# Substitutions in a minibinder against a TIGR04338 family metallohydrolase

The target is a bacterial TIGR04338 family metallohydrolase.

Target sequence: MTTQNRDVHRSAVYRAEDQWSATLDRGGVVDFFGSVIDVPEQLRFGSLEAAQTYVDDVVAHLGVPPVRVRHRRGGTRAHFSQGEIAIPTTHGWAMRESVVLHEVAHHVCFTDRSSGAHDRYFAATMLVLADIRFGPGAALLLRTGYQAAGVPVEETV

Starting minibinder sequence: LPAIIDHRNGDTLALRATILRQEPSDEPPDIQVFRAIIKDGYGNESEFKVLYNVKTGRRRFKGIPRER

The two are predicted to dock like this:
């Protein structure tokens, strides 16, 4: 079923997250508006099974229903489709924590709101996940990236 | 260290750090540690530590993990 609203923030969300994810690939002390901020180095998954274990831990922590992580055929991006997280395991950039968390945020929003869009609730969910998995510094970095890209964020919890 | 540190993205204020107090620390003598409140452009506030190098003026923000 097509939603009544367009997914108008999709491009801005990916743009902000791509910059953020690249920063997490290095980790450590990174530039932050003329200062520096500490962020962790994100994990890369060596297998689909490792990604499934990670997702299971995250959704259990949130109290959200489990979600299957599977191989994606015919694509280069991870995707949330048919109630499942699909990862093209042949692309190393897709086998990163930040990419998998993006799809977990879709699972959460789909479960809670029946939404697949990159809306303000998606962004808020992603920020919660970033704080839980990477800590407040990484979450702040993403928040400022969303702000710079014009992504709306709904404050939750 | 100024009491208010503004971070801008061009002309737009991206976030404001308000320095609350200096805290004791085990850091080297050139590093002073402060507690700060960071207010972002969405109106959220969170606490951070700021490590300030008195020789270079460099500011390093460290998050204070939430218990989850």
């Amino acid at each position: 079923m097509t939603t009544q609203n367009r997914d108008v923030h999709r491009s801005a969300v990916y743009r902000a997250e791509d910059q953020w994810s690249a920063t997490l690939d290095r980790g450590g002390v990174v530039d932050f508006f003329g200062s520096v901020i500490d962020v962790p180095e994100q994990l890369r998954f060596g297998s689909l099974e490792a990604a499934q274990t990670y997702v299971d831990d995250v959704v259990a922590h949130l109290g959200v229903p489990p979600v299957r992580v599977r191989h994606r055929r015919g694509g280069t991006r991870a995707h949330f489709s048919q109630g499942e997280i699909a990862i093209p395991t042949t692309h190393g950039w897709a086998m990163r924590e930040s990419v998998v968390l993006h799809e977990v945020a879709h699972h959460v929003c789909f479960t809670d709101r029946s939404s697949g869009a990159h809306d303000r609730y998606f962004a808020a969910t992603m920020l919660v996940l970033a704080d839980i998995r990477f800590g407040p510094g990484a979450a702040l970095l993403l928040r400022t990236g969303y702000q710079a890209a014009g992504v709306p964020v709904e404050e939750t919890v | 260290l100024p009491a208010i540190i503004d971070h801008r993205n061009g002309d737009t204020l991206a976030l404001r750090a308000t320095i609350l107090r200096q805290e004791p620390s085990d850091e080297p003598p050139d590093i002073q540690v402060f507690r700060a409140i960071i207010k972002d452009g969405y109106g959220n506030e969170s606490e951070f530590k700021v490590l300030y190098n008195v020789k270079t003026g460099r500011r390093r923000f460290k998050g204070i993990p939430r218990e989850r």

All structures and binding effects described here are computed predictions, not measurements.

## 1. What does R8Y do in the binder's first strand?

Predicted affinity rises, and this variant becomes the parent, the best design so far and the base for further substitutions. Binder Arg8 has no lasting contact with the target, and Tyr8 only grazes target Phe33. The change trades a positive charge for an aromatic ring, but so faint a contact does not explain the gain.

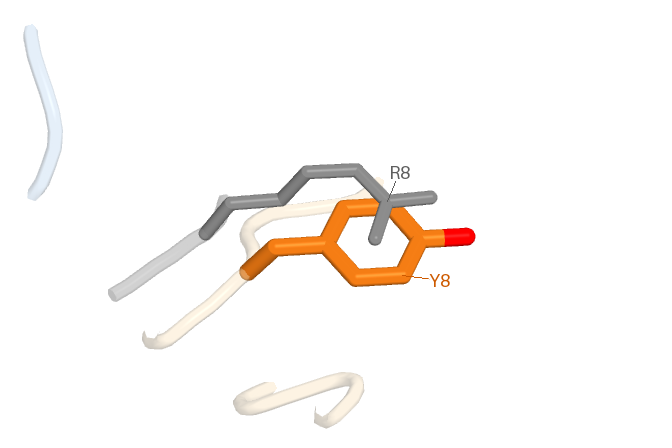
R8Y, with the old side chain in gray and the new in orange; target residues, blue in the close-ups, are too distant to appear here. Only one of the repeated predictions is pictured each time, with dashes for its possible hydrogen bonds; the text counts only contacts that most of the models share.

## 2. How does L13H fare in the second strand?

It ranks far worse than the parent. Binder Leu13 hydrogen-bonds to target Gln147 through its backbone, and the histidine variant has no reliable modelled placement. Histidine offers the same backbone groups, so that bond alone cannot account for the loss.

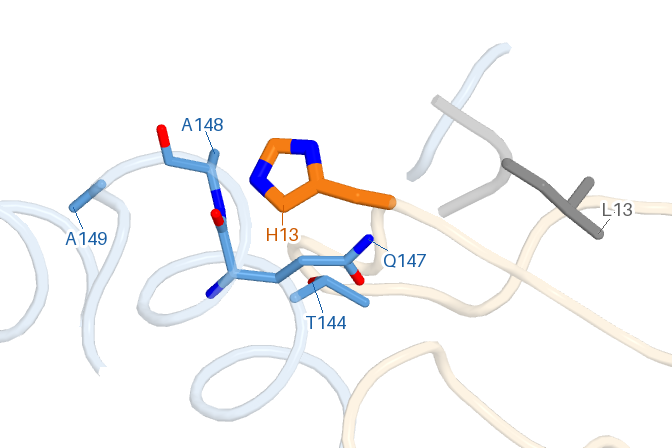
L13H superimposed on the parent's pose, with target Thr144, Gln147, Ala148 and Ala149.

## 3. What happens with Y42D, in the loop after the third strand?

Predicted affinity falls sharply. Binder Tyr42 rests against target Arg143, Tyr146, Gln147, Pro152 and Val153, and hydrogen-bonds to the backbone of Tyr146, Gln147 and Val151. With aspartate, the arrangement of the complex becomes uncertain. A short, charged side chain probably cannot replace either the ring's broad surface or its reach.

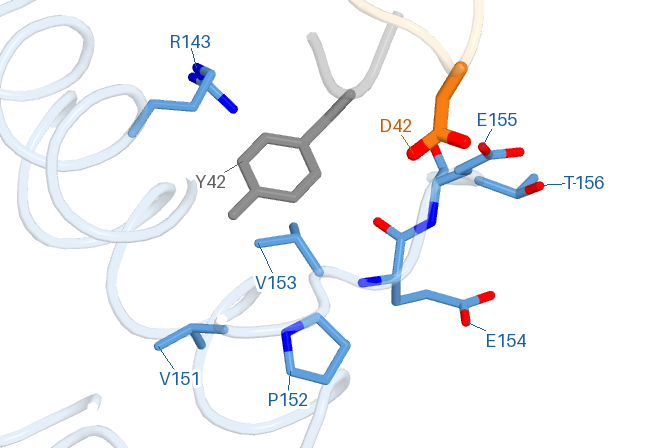
Y42D overlaid on the parent's pose, with target Arg143 and the stretch from Val151 to Thr156.

## 4. What is the effect of D40Q in the third strand?

The result is a large predicted loss. Binder Asp40 lies against target Arg143 and forms a salt bridge with it, whereas the glutamine variant finds no dependable binding position. Glutamine can hydrogen-bond but is neutral and longer, which suggests that a well-placed negative charge matters here.

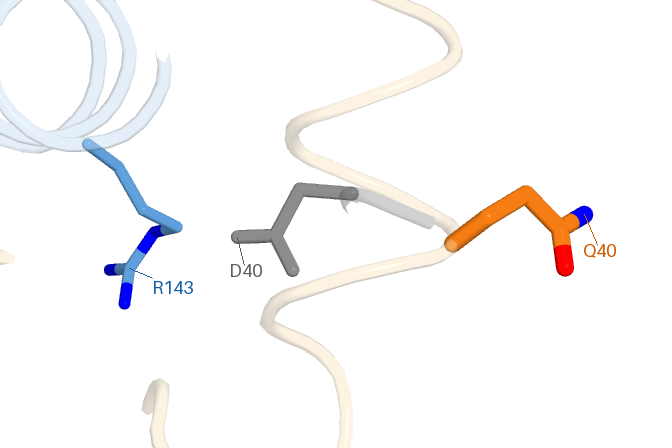
D40Q set onto the parent's pose, beside target Arg143.

## 5. Where does L15D, in the second strand, rank?

It comes out far behind in the prediction. Binder Leu15 sits against target Phe32 and Phe33, and the aspartate variant cannot be placed with confidence. The likely cost is stripping water from a charged group beside aromatic rings that offer no compensating charge.

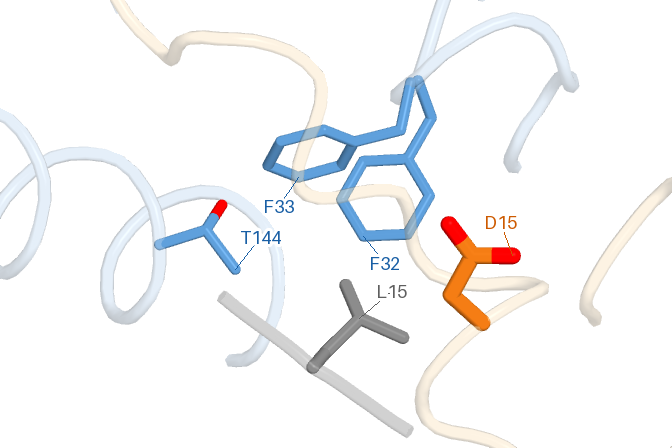
L15D superimposed on the parent's pose, with target Phe32, Phe33 and Thr144.

## 6. What follows from F61E in the fifth strand?

The variant is expected to be a much weaker binder. Binder Phe61 contacts target Ser35 and Ile37, while its backbone pairs with those of Val36 and Asp38, joining strands of the two proteins. Glutamate leaves the binding mode unresolved. It could in principle make the same backbone bonds, so replacing a hydrophobic ring with a charge is the more plausible cause.

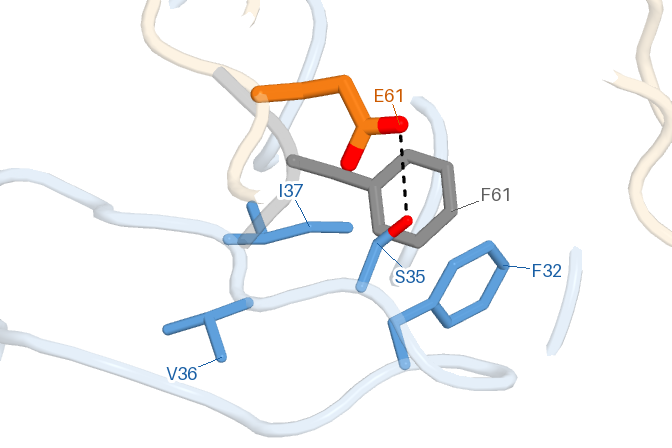
F61E with target Phe32, Ser35, Val36 and Ile37.

## 7. How does D40A compare with the parent?

Predicted affinity drops steeply. Alanine cannot form the salt bridge between binder Asp40 and target Arg143, and no trustworthy complex emerges. A small neutral residue and a longer one both fare badly here, which points to the missing carboxylate more than to size.

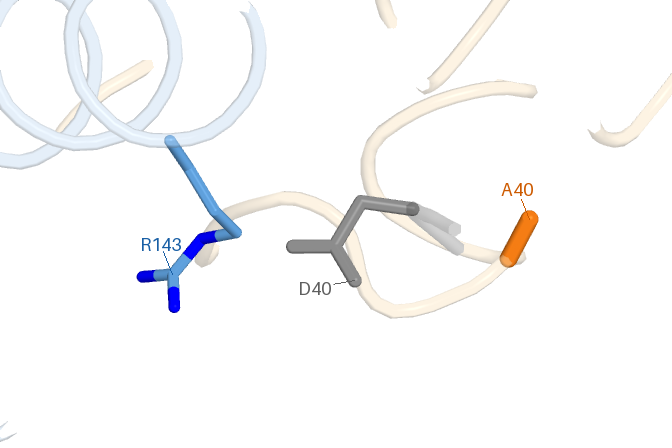
D40A overlaid on the parent's pose, next to target Arg143.

## 8. What does the small, polar substitution L13S do?

It brings a large predicted loss. Binder Leu13's only contact is its backbone hydrogen bond to target Gln147, yet serine, like histidine, leaves the placement in doubt. Leucine may support the binder's own fold in a way these more polar residues cannot, though the interface contacts do not establish this.

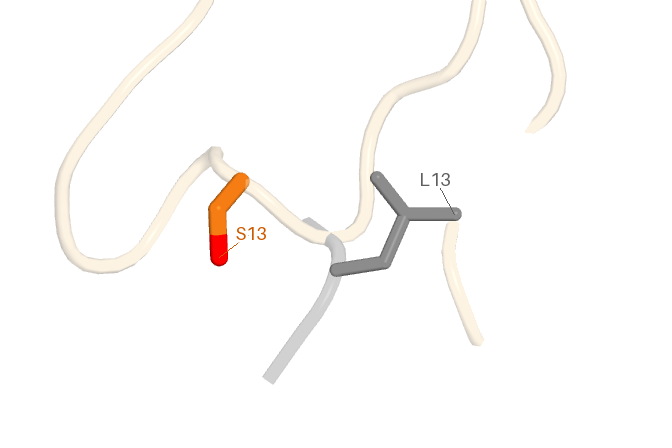
L13S set onto the parent's pose, with no target residue near enough to draw.

## 9. How does the charge reversal K62E play out?

The design ranks far worse. Binder Lys62, in the fifth strand, lies against target Asp38, and the glutamate variant has no well-defined position on the target. Putting an acid beside Asp38 probably turns attraction into repulsion where the strands pair.

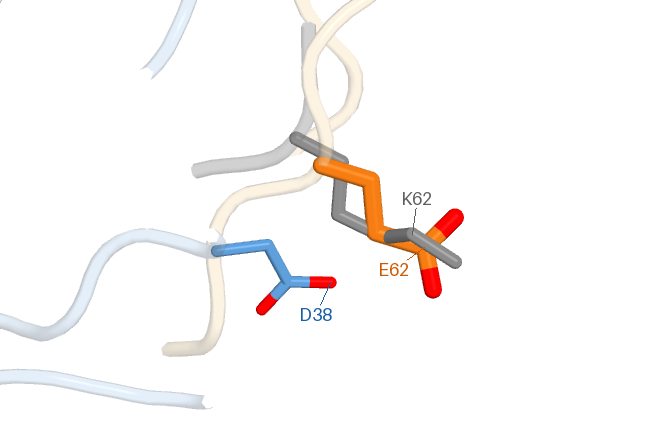
K62E superimposed on the parent's pose, beside target Asp38.

## 10. What comes of adding a side chain with G41N?

Predicted affinity falls a long way, so the parent still carries only R8Y. Binder Gly41 just brushes target Gln147, and the model is unsure where the asparagine variant sits. That slight contact explains little. Glycine may allow a loop shape that positions its binder neighbours, Asp40 and Tyr42.

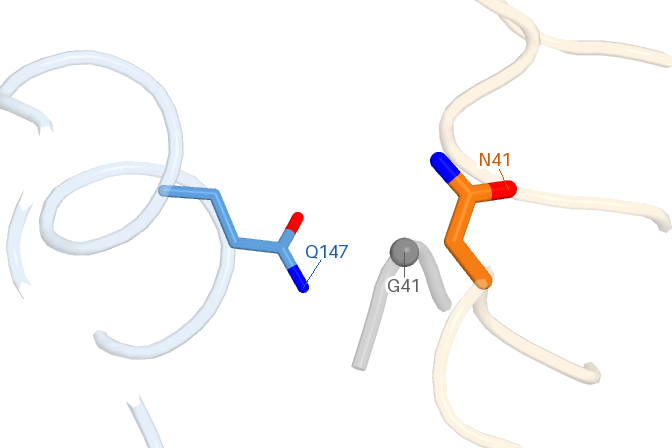
G41N with target Gln147.

## 11. How does N44V fare in the fourth strand?

It comes out far ahead in the prediction and joins R8Y in the parent. Binder Asn44 and Val44 both lie against target Arg143, while the backbone bond from binder Leu13 to target Gln147 disappears. Valine generally suits strands, which might help in this particular parent, but the contacts do not explain the gain.

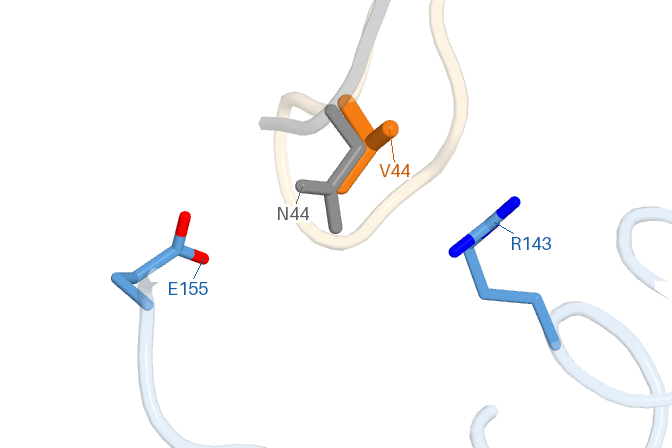
N44V with target Arg143 and Glu155.

## 12. What happens when L15A shortens a second-strand side chain?

There is a predicted gain, and L15A is carried forward. Binder Ala15 keeps leucine's contact with target Phe32 but gives up Phe33. Elsewhere, binder His7 now meets target Phe32, binder Phe48 reaches target Ile37, and binder Arg59 hydrogen-bonds to the backbone of target Gly34. Binder Phe61 loses touch with target Phe32.

The smaller residue may let the surrounding surfaces settle together. Taken with L15D, this suggests that nonpolar character matters more than bulk here.

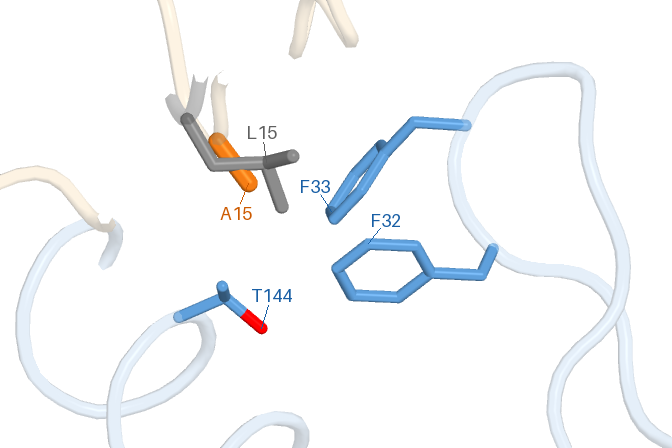
L15A with target Phe32, Phe33 and Thr144.

## 13. What is the effect of I38V in the third strand?

Predicted affinity is essentially unchanged, and the parent keeps isoleucine. Binder Ile38 and Val38 both rest on target Leu140. Valine is one carbon smaller but still branched and hydrophobic, which appears sufficient for this contact.

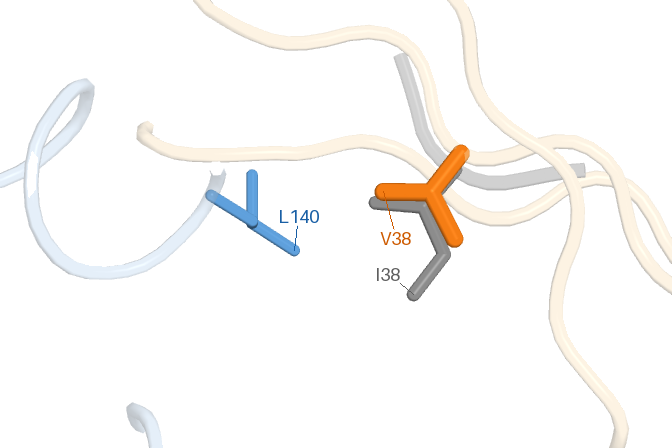
I38V beside target Leu140.

## 14. Where does H7F, in the first strand, rank?

It is about level with the parent and is not kept. Binder His7 contacts target Phe32 and Phe33 and hydrogen-bonds to Ser35. Phenylalanine retains the aromatic contacts without that bond, and binder Ala15 loses its contact with target Phe32. Either ring seems able to cover this patch.

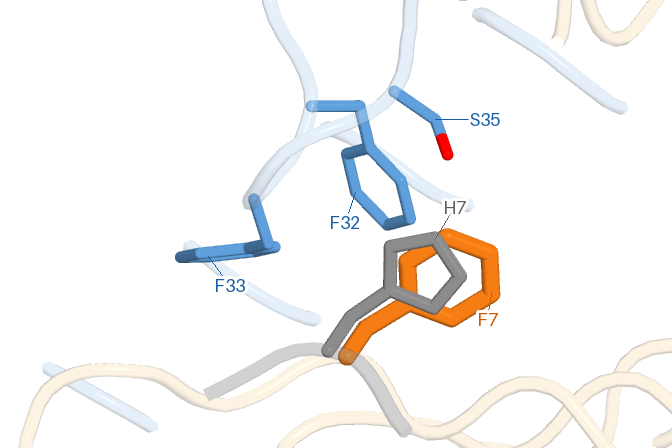
H7F with target Phe32, Phe33 and Ser35.

## 15. What does R60I do in the fifth strand?

This variant is expected to be a far weaker binder. Binder Arg60 lies across target Val29 and Val36 and forms a salt bridge with Asp38, whereas isoleucine keeps only Val36. Binder Phe48 also loses target Ile37, although binder Arg66 gains packing against target Asp131. Arginine probably suits the site because its long stem covers the valines while its charged tip reaches the acid.

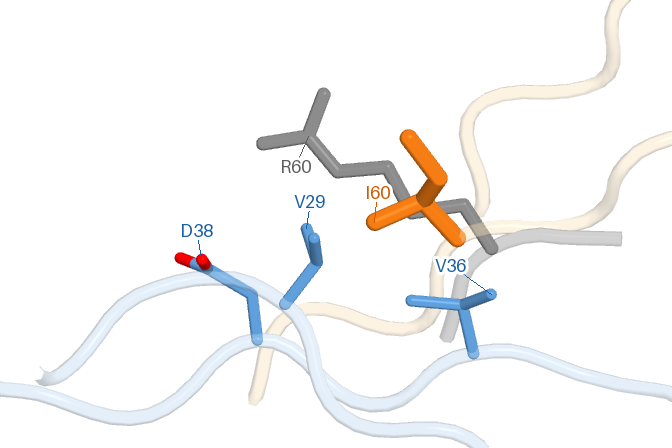
R60I with target Val29, Val36 and Asp38.

## 16. What happens when V44N restores the starting residue?

The prediction hardly moves, and Val44 stays in the parent. Binder Asn44 touches target Arg143 as valine does and adds a hydrogen bond to it. The large advantage of round 11 therefore does not reappear with Ala15 present. The hydrogen bond may compensate in this background, or the earlier result may overstate what valine itself contributes.

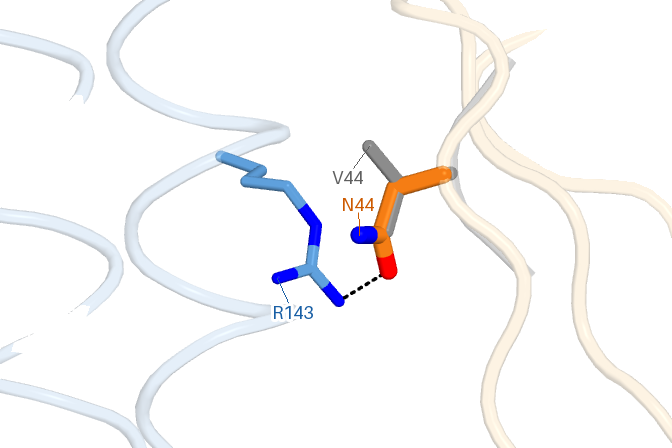
V44N next to target Arg143.

## 17. How does R58V fare in the fifth strand?

It ranks about the same, leaving the parent as it is. Binder Arg58 leans on target Val36, which the shorter valine scarcely reaches. That contact seems to contribute little, unlike those of nearby binder Arg60.

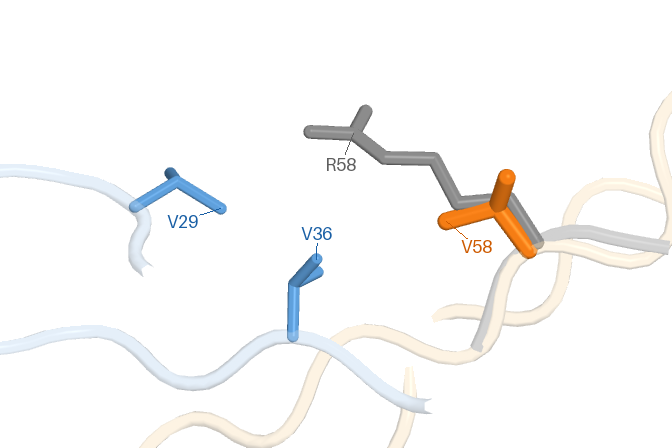
R58V with target Val29 and Val36.

## 18. What comes of placing a ring in the second strand with A14F?

Predicted affinity falls, so alanine is retained. Binder Ala14 touches target Phe33, and phenylalanine extends that contact to Thr144, Gln147 and Ala148. Binder Arg66 also gains packing against target Asp131. Wider contact need not mean a better fit: the ring may crowd the space between the target's loop and helix.

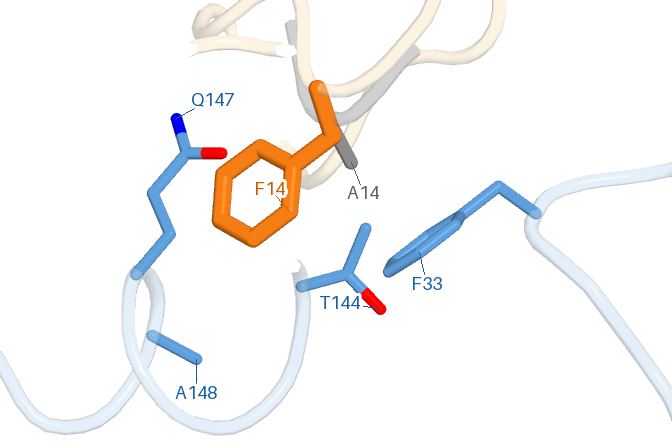
A14F with target Phe33, Thr144, Gln147 and Ala148.

## 19. What is the effect of R59L in the fifth strand?

There is no clear predicted gain or loss, and the parent keeps arginine. Binder Arg59 hydrogen-bonds to target Ser35 and the backbone of Gly34. Leucine loses these bonds but preserves the backbone pairing with target Val36, and binder Phe61 regains target Phe32. The pairing may be what matters most here, or the recovered contact may offset the losses.

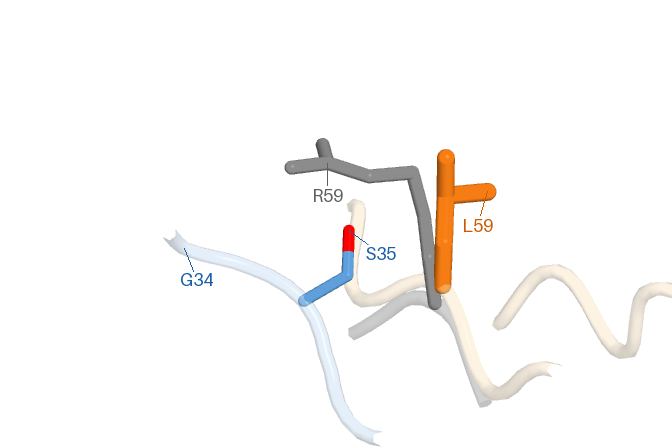
R59L with target Gly34 and Ser35.

## Which design ranks best overall?

The parent from round 12, carrying R8Y, L15A and N44V, ranks far better than the starting design, and its interface is predicted with confidence.

Final sequence: LPAIIDHYNGDTLAARATILRQEPSDEPPDIQVFRAIIKDGYGVESEFKVLYNVKTGRRRFKGIPRER

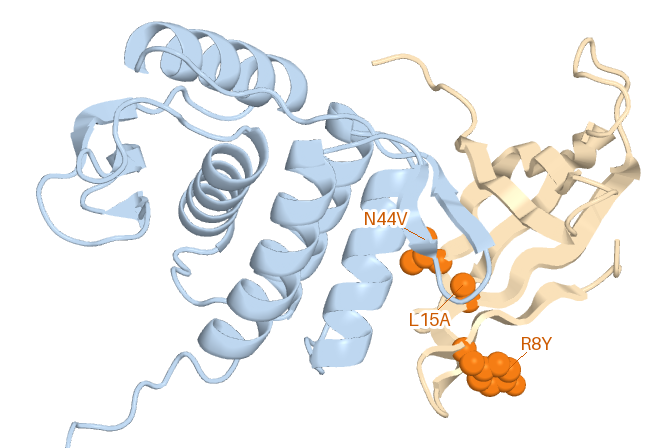
The whole final complex, with the target in pale blue, the binder in pale orange and side chains that differ from the start as orange spheres.

## What does this target want from a binder?

The predictions favor a binder strand that pairs with the target's backbone at Val36 and Asp38. Along it, they favor an aromatic Phe61 against target Ile37, flanked by positively charged Arg60 and Lys62 near target Asp38. Binder positions 58 and 59 are more permissive, accepting valine and leucine respectively.

Around target Arg143, the favored binder motif is an acidic Asp40 for the salt bridge, Gly41 in the loop, and Tyr42 for broad packing and hydrogen bonds to the target's backbone. Isoleucine or valine at binder position 38 covers target Leu140, alongside the untested binder Phe48. Valine is a reasonable choice at position 44, though its advantage appears in only one background.

Against target Phe32 and Phe33, the predictions favor small nonpolar residues at binder positions 14 and 15 and accept histidine or phenylalanine at 7. They also prefer binder Tyr8 and Leu13, for reasons the contacts leave unclear.

The binder changes they disfavor are acids at 15, 42, 61 or 62, neutral replacements for Asp40, isoleucine at 60, asparagine at 41, histidine or serine at 13, and a bulky ring at 14.